Researcher: A glutamate sits in a short loop between two helices of our target, a DUF433 domain-containing protein from Bryobacterales. The target sequence is: MADTITNSTVDWTQCELIECVPGKVSGRPVVRGTRIMPDAIAGSYELGESIKELQAGFPTLTEAQIIRLIDFARQHHS

The starting antibody Fv is: VH: EVKLDETGGGLVQPGRPMKLSCVASGFTISDHYINWVRQSPEKGLEWVAQIKTKSRNYETYYSDSVKGRFTISRDDSKSSVYLQMNNLRAEDMGIYYCTSDGFTEHYWGQGTLVTVSA VL: DVVMTQTPLSLPVSLGDQASISCRSSQSLEDELGTTLLHWYLQKPGQSPKLLIYKVSNRASGVPDRFSGSGSGTDFTLKISRVEAEDLGVYFCSQESYRPFTFGGGTKLEIK

Modelled complex:
């Protein structure tokens, strides 16, 4: 893997968990059915947060969804 | 130039309070989790406290040795982090470092000496 | 608490030698995604620690390629391929995988 993923731009439009809805968070990518931006999840993990801490902080997300978002960011960063 | 500059250390009697400050320059502190770490000859390096970013609601964590006595806080508009230390004990003596955790960055300040003496 | 054990406590070397420092954790530092928050620092006399290696094997900016880190699970190693005078000081490993964050006791690299 290349260097650590930091401040990367991820194209979330390819992620099945993500929706962009006009009028919701200014149309920015969010996890479907929530107002949670996926970069908040992936970015916090790269700052050293555990999966359990992320779930506690974003309780509407399952651990599986959190892992999927992080994996997606790692696979699709530029 | 990246810099973390701790101030506020000095001599204090047991049971008294002291407040440490840390000012960041050369990077955007608001994107970083901030810790206080102390160093003493007897215990080596010891993590003291952490404060997270605004997106994580500024959540705080403390070592068991300082819970209830120390409070970490931050003011991102002043690029500053603070450690309020109440009821200081001899075992709190040491050099206190402000540290900053970014994506790939783990910056440390120069440290400020805290001496607790009767 | 995760205990971090460094060996040796003191490592006398001649300039140009290879040096190897071990760090062992009391439990695996690897998470569900394979991420291991194990870092190495160098503290020179009168200075604060400076980051050398983060996440086991990644060199921090400006760190020469004679420094390398390796390991997994509970066993980690820092190697210096050719020790220079500027490399002398005390090396610490640290873990940020579990709270409280903990540090090794240090390894002093010194001239024999």
């Amino acid at each position: 893997m290349a260097d650590t993923i930091t401040n990367s731009t991820v194209d979330w439009t390819q992620c099945e968990l993500i929706e962009c809805v006009p009028g919701k968070v200014s149309g920015r990518p969010v996890v479907r059915g929530t107002r949670i931006m996926p970069d908040a999840i992936a970015g916090s993990y790269e700052l050293g947060e555990s999966i359990k801490e992320l779930q506690a902080g974003f309780p509407t997300l399952t651990e599986a969804q959190i892992i999927r978002l992080i994996d997606f960011a790692r696979q699709h960063h530029s | 130039e990246v810099k973390l500059d701790e101030t506020g250390g000095g001599l204090v009697q047991p049971g008294r309070p002291m407040k440490l400050s840390c000012v960041a320059s050369g990077f955007t502190i608001s994107d970083h989790y901030i810790n206080w770490v102390r160093q003493s000859p007897e215990k080596g390096l010891e993590w003291v406290a952490q404060i997270k970013t605004k997106s994580r609601n500024y959540e705080t964590y403390y070592s068991d040795s300082v819970k209830g006595r120390f409070t970490i806080s931050r003011d991102d508009s002043k690029s500053s982090v603070y450690l309020q230390m109440n009821n200081l004990r001899a075992e709190d003596m040491g050099i206190y470092y402000c540290t900053s955790d970014g994506f790939t960055e783990h910056y440390w300040g120069q440290g400020t000496l805290v001496t607790v003496s009767a | 608490d995760v205990v971090m054990t460094q060996t040796p406590l003191s490592l006398p070397v001649s300039l140009g030698d290879q040096a190897s420092i071990s760090c062992r954790s009391s439990q695996s530092l690897e998470d569900e995604l394979g991420t291991t928050l194990l870092h190495w620092y160098l503290q020179k006399p009168g200075q604060s620690p400076k980051l050398l290696i983060y996440k086991v094997s990644n060199r921090a900016s400006g760190v020469p390629d004679r420094f390398s880190g390796s390991g997994s699970g509970t066993d980690f190693t820092l190697k210096i391929s050719r020790v220079e005078a500027e490399d002398l000081g005390v090396y610490f490993c640290s873990q940020e995988s579990y709270r409280p964050f903990t540090f090794g006791g240090g390894t002093k690299l010194e001239i024999k």

Modeller: That glutamate is E49. H: and L: mark the antibody's heavy and light chains, target residues have no prefix, and numbering is sequential along each chain. Every structure and outcome here is computed, with nothing measured in a lab.

Researcher: What does T to S at position H:104, in CDR-H3, do?

Modeller: Predicted affinity is about unchanged, so the starting design remains the incumbent. Threonine only grazes T6 and serine makes no consistent contact, suggesting that the lost methyl contributes little.

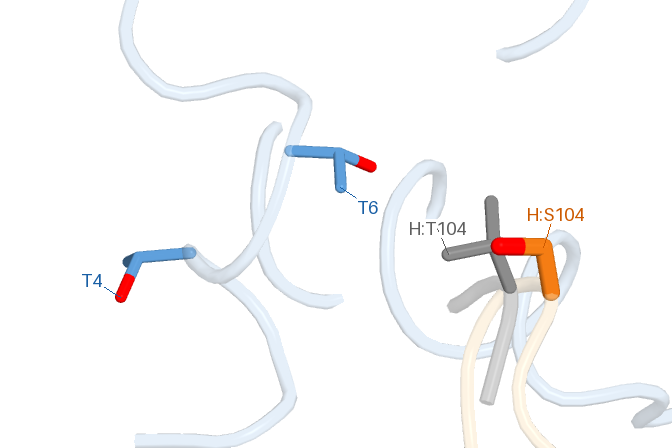
T to S at position H:104 near T4 and T6, with the old side chain gray, the new one orange and target residues blue. These views use one predicted model apiece and draw its polar contacts as dashes; the description keeps to bonds found in a majority of the models.

Researcher: And R to Q at position H:56, in CDR-H2?

Modeller: The mutation is computed to be unfavorable. Arginine lies against E49 and F58 and forms a salt bridge with E49. Glutamine cannot supply that charge, a plausible cause, although this candidate's placement is too uncertain to describe its contacts.

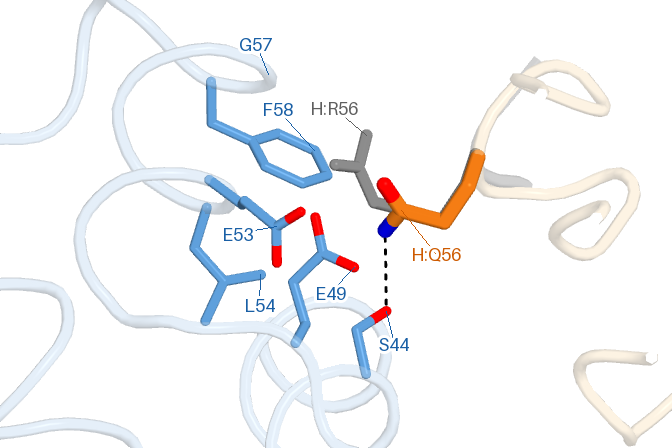
R to Q at position H:56, with S44, E49, E53 and F58.

Researcher: What about R to N at position H:56?

Modeller: Predicted affinity falls, again without a reliable binding geometry. Asparagine is neutral and shorter still, so it probably cannot replace arginine's charge or reach. H:R56 stays.

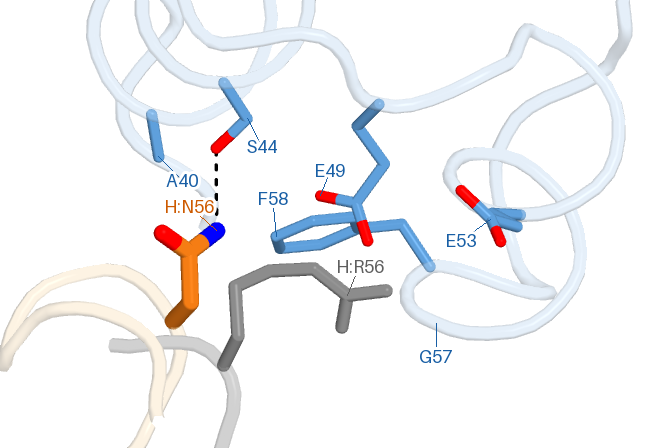
R to N at position H:56, with S44, E49, E53 and F58.

Researcher: How does D to A at position H:101, in CDR-H3, fare?

Modeller: It is computed to be neutral, and the incumbent stands. Either residue just brushes L47, so the acid seems to add little. Nearby, H:F103 loses its contact with T6 at no evident cost.

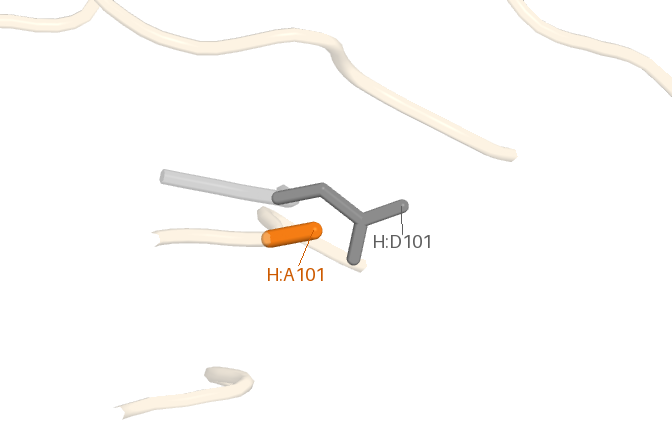
D to A at position H:101, with no target residue close enough to draw.

Researcher: And F to P at position H:103, in the same loop?

Modeller: Predicted affinity rises, making this candidate the incumbent. Phenylalanine rests against T6, E46 and L47, while proline keeps only T6 and L47. Those contacts don't explain the gain, but proline restricts the backbone and may hold the loop in a suitable shape.

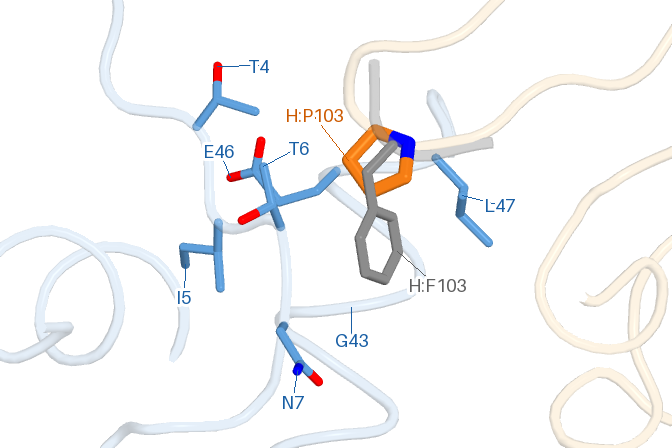
F to P at position H:103, with T6, E46 and L47.

Researcher: What happens with K to R at position H:52, in CDR-H2?

Modeller: Predicted affinity holds level, so lysine stays. Both side chains lie along E49 and form salt bridges with E49 and E53. Either positive group appears to suit this acidic pair.

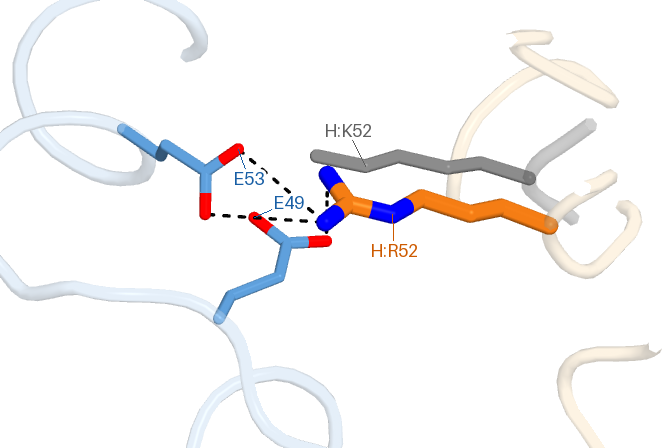
K to R at position H:52, with E49 and E53.

Researcher: What does R to N at position H:56 do with H:P103 present?

Modeller: It is computed to be unfavorable here too. Asparagine hydrogen-bonds to S44, but gives up arginine's E49 salt bridge and its packing against S44, E49 and F58. H:K52 also loses its bridge to E53, so the arginine we keep may help position its neighbor.

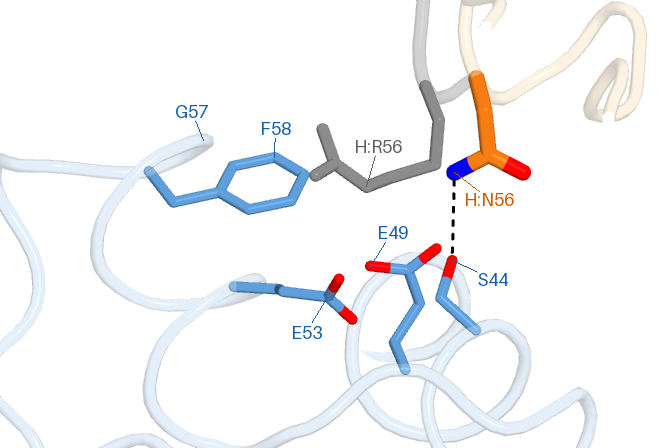
R to N at position H:56, with S44, E49, E53 and F58.

Researcher: In the light chain, what about K to F at position L:55, in CDR-L2?

Modeller: Predicted affinity falls sharply, and the incumbent holds. Lysine forms a salt bridge with E46, despite lying near the positive R74. The phenylalanine candidate has no dependable placement, so I can only infer that a bulky, nonpolar ring suits this polar spot poorly.

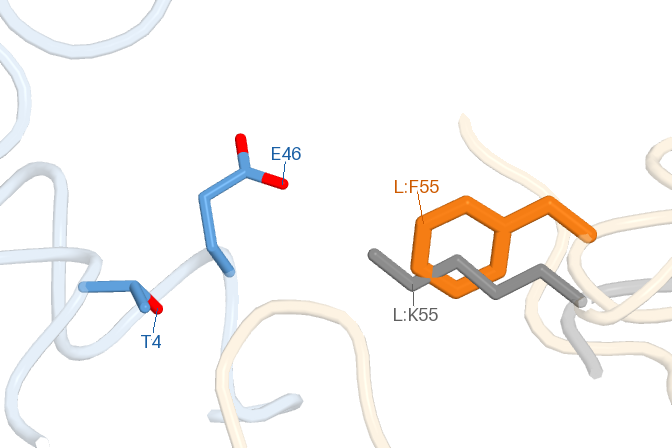
K to F at position L:55, with T4 and E46.

Researcher: And L to Q at position L:37, in CDR-L1?

Modeller: That is computed to be unfavorable, so leucine remains. It sits snugly against G48, which glutamine hardly reaches, and a new contact between L:D31 and Y45 does not compensate. Glycine has no side chain, and its exposed backbone may be better covered by a branched, nonpolar group.

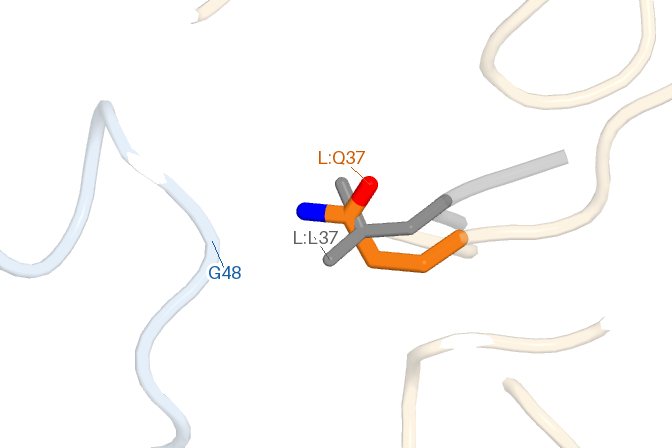
L to Q at position L:37, with G48.

Researcher: How about T to E at position H:53, in CDR-H2?

Modeller: Predicted affinity falls steeply, and threonine stays. It makes only glancing contact with L47, and the glutamate candidate cannot be placed with confidence. A longer, negative side chain may be unwelcome beside that leucine, or may disturb the loop carrying H:K52 and H:R56.

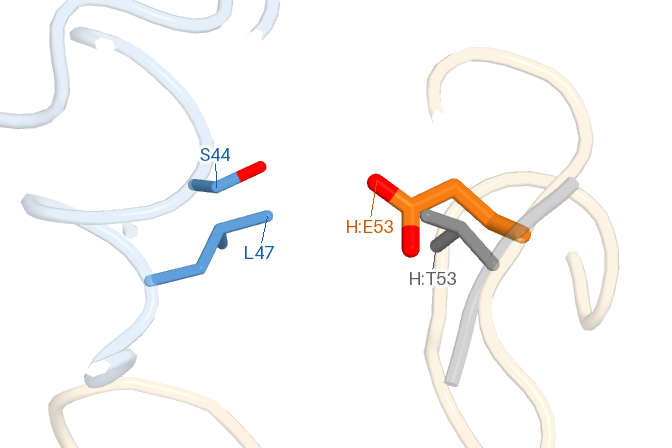
T to E at position H:53, with S44 and L47.

Researcher: What does Y to F at position H:33, in CDR-H1, do?

Modeller: The computed effect is negligible, leaving the incumbent in place. Tyrosine leans on L47 and hydrogen-bonds to E49. Phenylalanine loses that bond but fits against S44, L47 and E49, so the hydroxyl looks dispensable.

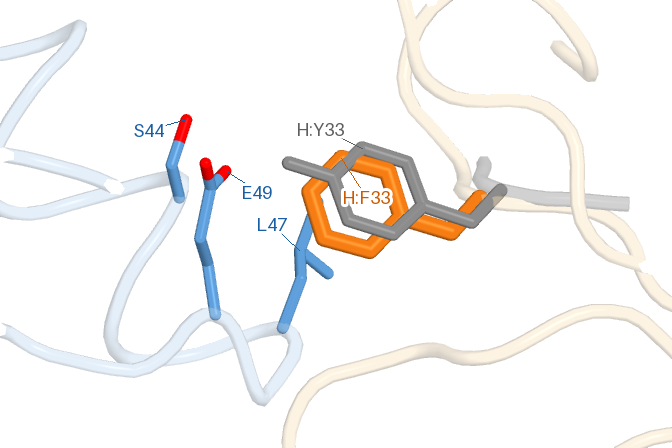
Y to F at position H:33, with S44, L47 and E49.

Researcher: And T to R at position L:35, in CDR-L1?

Modeller: This mutation is computed to be favorable and joins H:P103 in the incumbent. Threonine hydrogen-bonds to Y45 and R74. Arginine drops R74, keeps a bond to Y45, adds bonds to the backbone of Y45 and E49, and lies against Y45 and G48. Its length and multiple hydrogen-bond donors probably suit the backbone oxygens where the helix ends. Meanwhile L:K55 loses its E46 salt bridge, so that pairing seems not to be essential in this design.

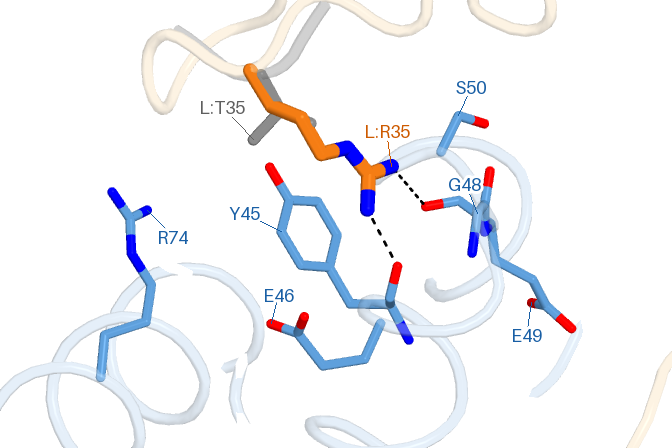
T to R at position L:35, with Y45, G48, E49 and R74.

Researcher: What about R to I at position L:35?

Modeller: Predicted affinity falls heavily, so arginine is retained. Isoleucine touches Y45 and R74, but loses the G48 contact and all of arginine's hydrogen bonds. Nonpolar packing alone appears a poor substitute.

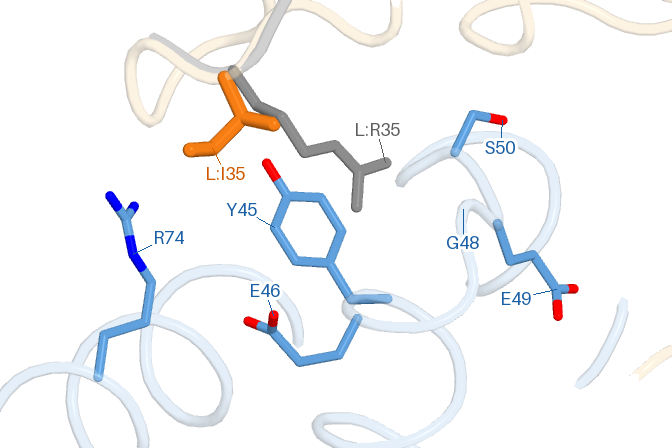
R to I at position L:35, with Y45, G48, E49 and R74.

Researcher: And L to I at position L:37?

Modeller: Predicted affinity scarcely moves, and the incumbent keeps leucine. Isoleucine covers G48 as leucine does. Together with the glutamine result, this suggests that nonpolar bulk matters more than where the side chain branches.

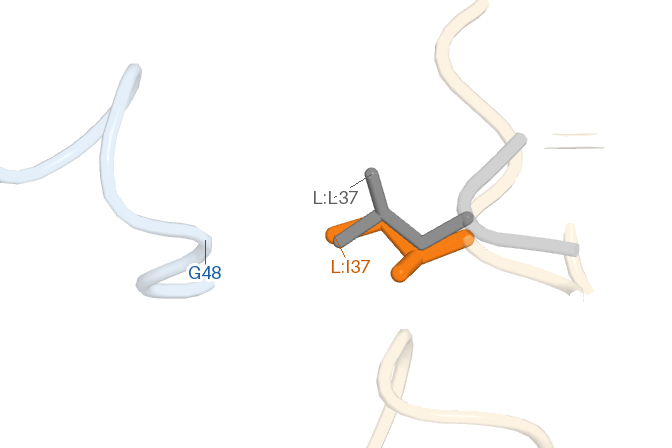
L to I at position L:37, with G48.

Researcher: How does Y to L at position H:33 fare?

Modeller: Predicted affinity rises, and this candidate becomes the incumbent. By now tyrosine hydrogen-bonds to S44 and E49 and presses against L47 and E49, whereas leucine touches only L47. Elsewhere, H:S55 gains contact with A40, and L:L33 with I51. Since phenylalanine made little difference earlier, shedding the ring's bulk may be what lets the surfaces settle together.

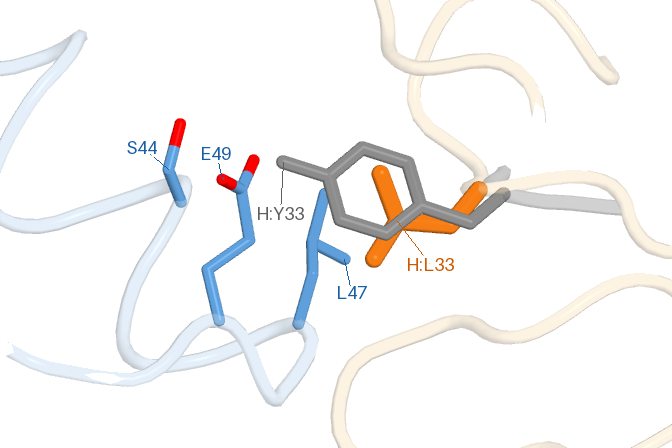
Y to L at position H:33, with S44, L47 and E49.

Researcher: Which design is best overall?

Modeller: The one carrying H:L33, H:P103 and L:R35. Its predicted affinity is far above the start's, and its interface is modelled with confidence. Its sequence is: VH: EVKLDETGGGLVQPGRPMKLSCVASGFTISDHLINWVRQSPEKGLEWVAQIKTKSRNYETYYSDSVKGRFTISRDDSKSSVYLQMNNLRAEDMGIYYCTSDGPTEHYWGQGTLVTVSA VL: DVVMTQTPLSLPVSLGDQASISCRSSQSLEDELGRTLLHWYLQKPGQSPKLLIYKVSNRASGVPDRFSGSGSGTDFTLKISRVEAEDLGVYFCSQESYRPFTFGGGTKLEIK

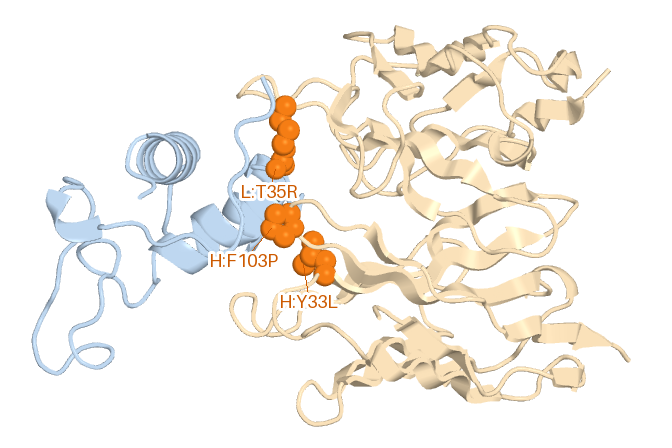
The final complex, with the target pale blue, the binder pale orange and side chains that differ from the start as orange spheres.

Researcher: What does this target want from a binder?

Modeller: The predictions favor positive side chains facing E49 and E53: arginine at H:56 and lysine or arginine at H:52, accompanied by L:R99, which is never varied. Around L47 they favor compact nonpolar residues, H:L33 and H:P103, over aromatic rings. G48 suits leucine or isoleucine at L:37, while the backbone of Y45 and E49 suits the long hydrogen-bond donor L:R35. Beside it, the unvaried L:L33 covers Y45, I51 and I70.

They argue against neutral amides at H:56, glutamate at H:53, phenylalanine in place of L:K55, glutamine at L:37 and isoleucine at L:35.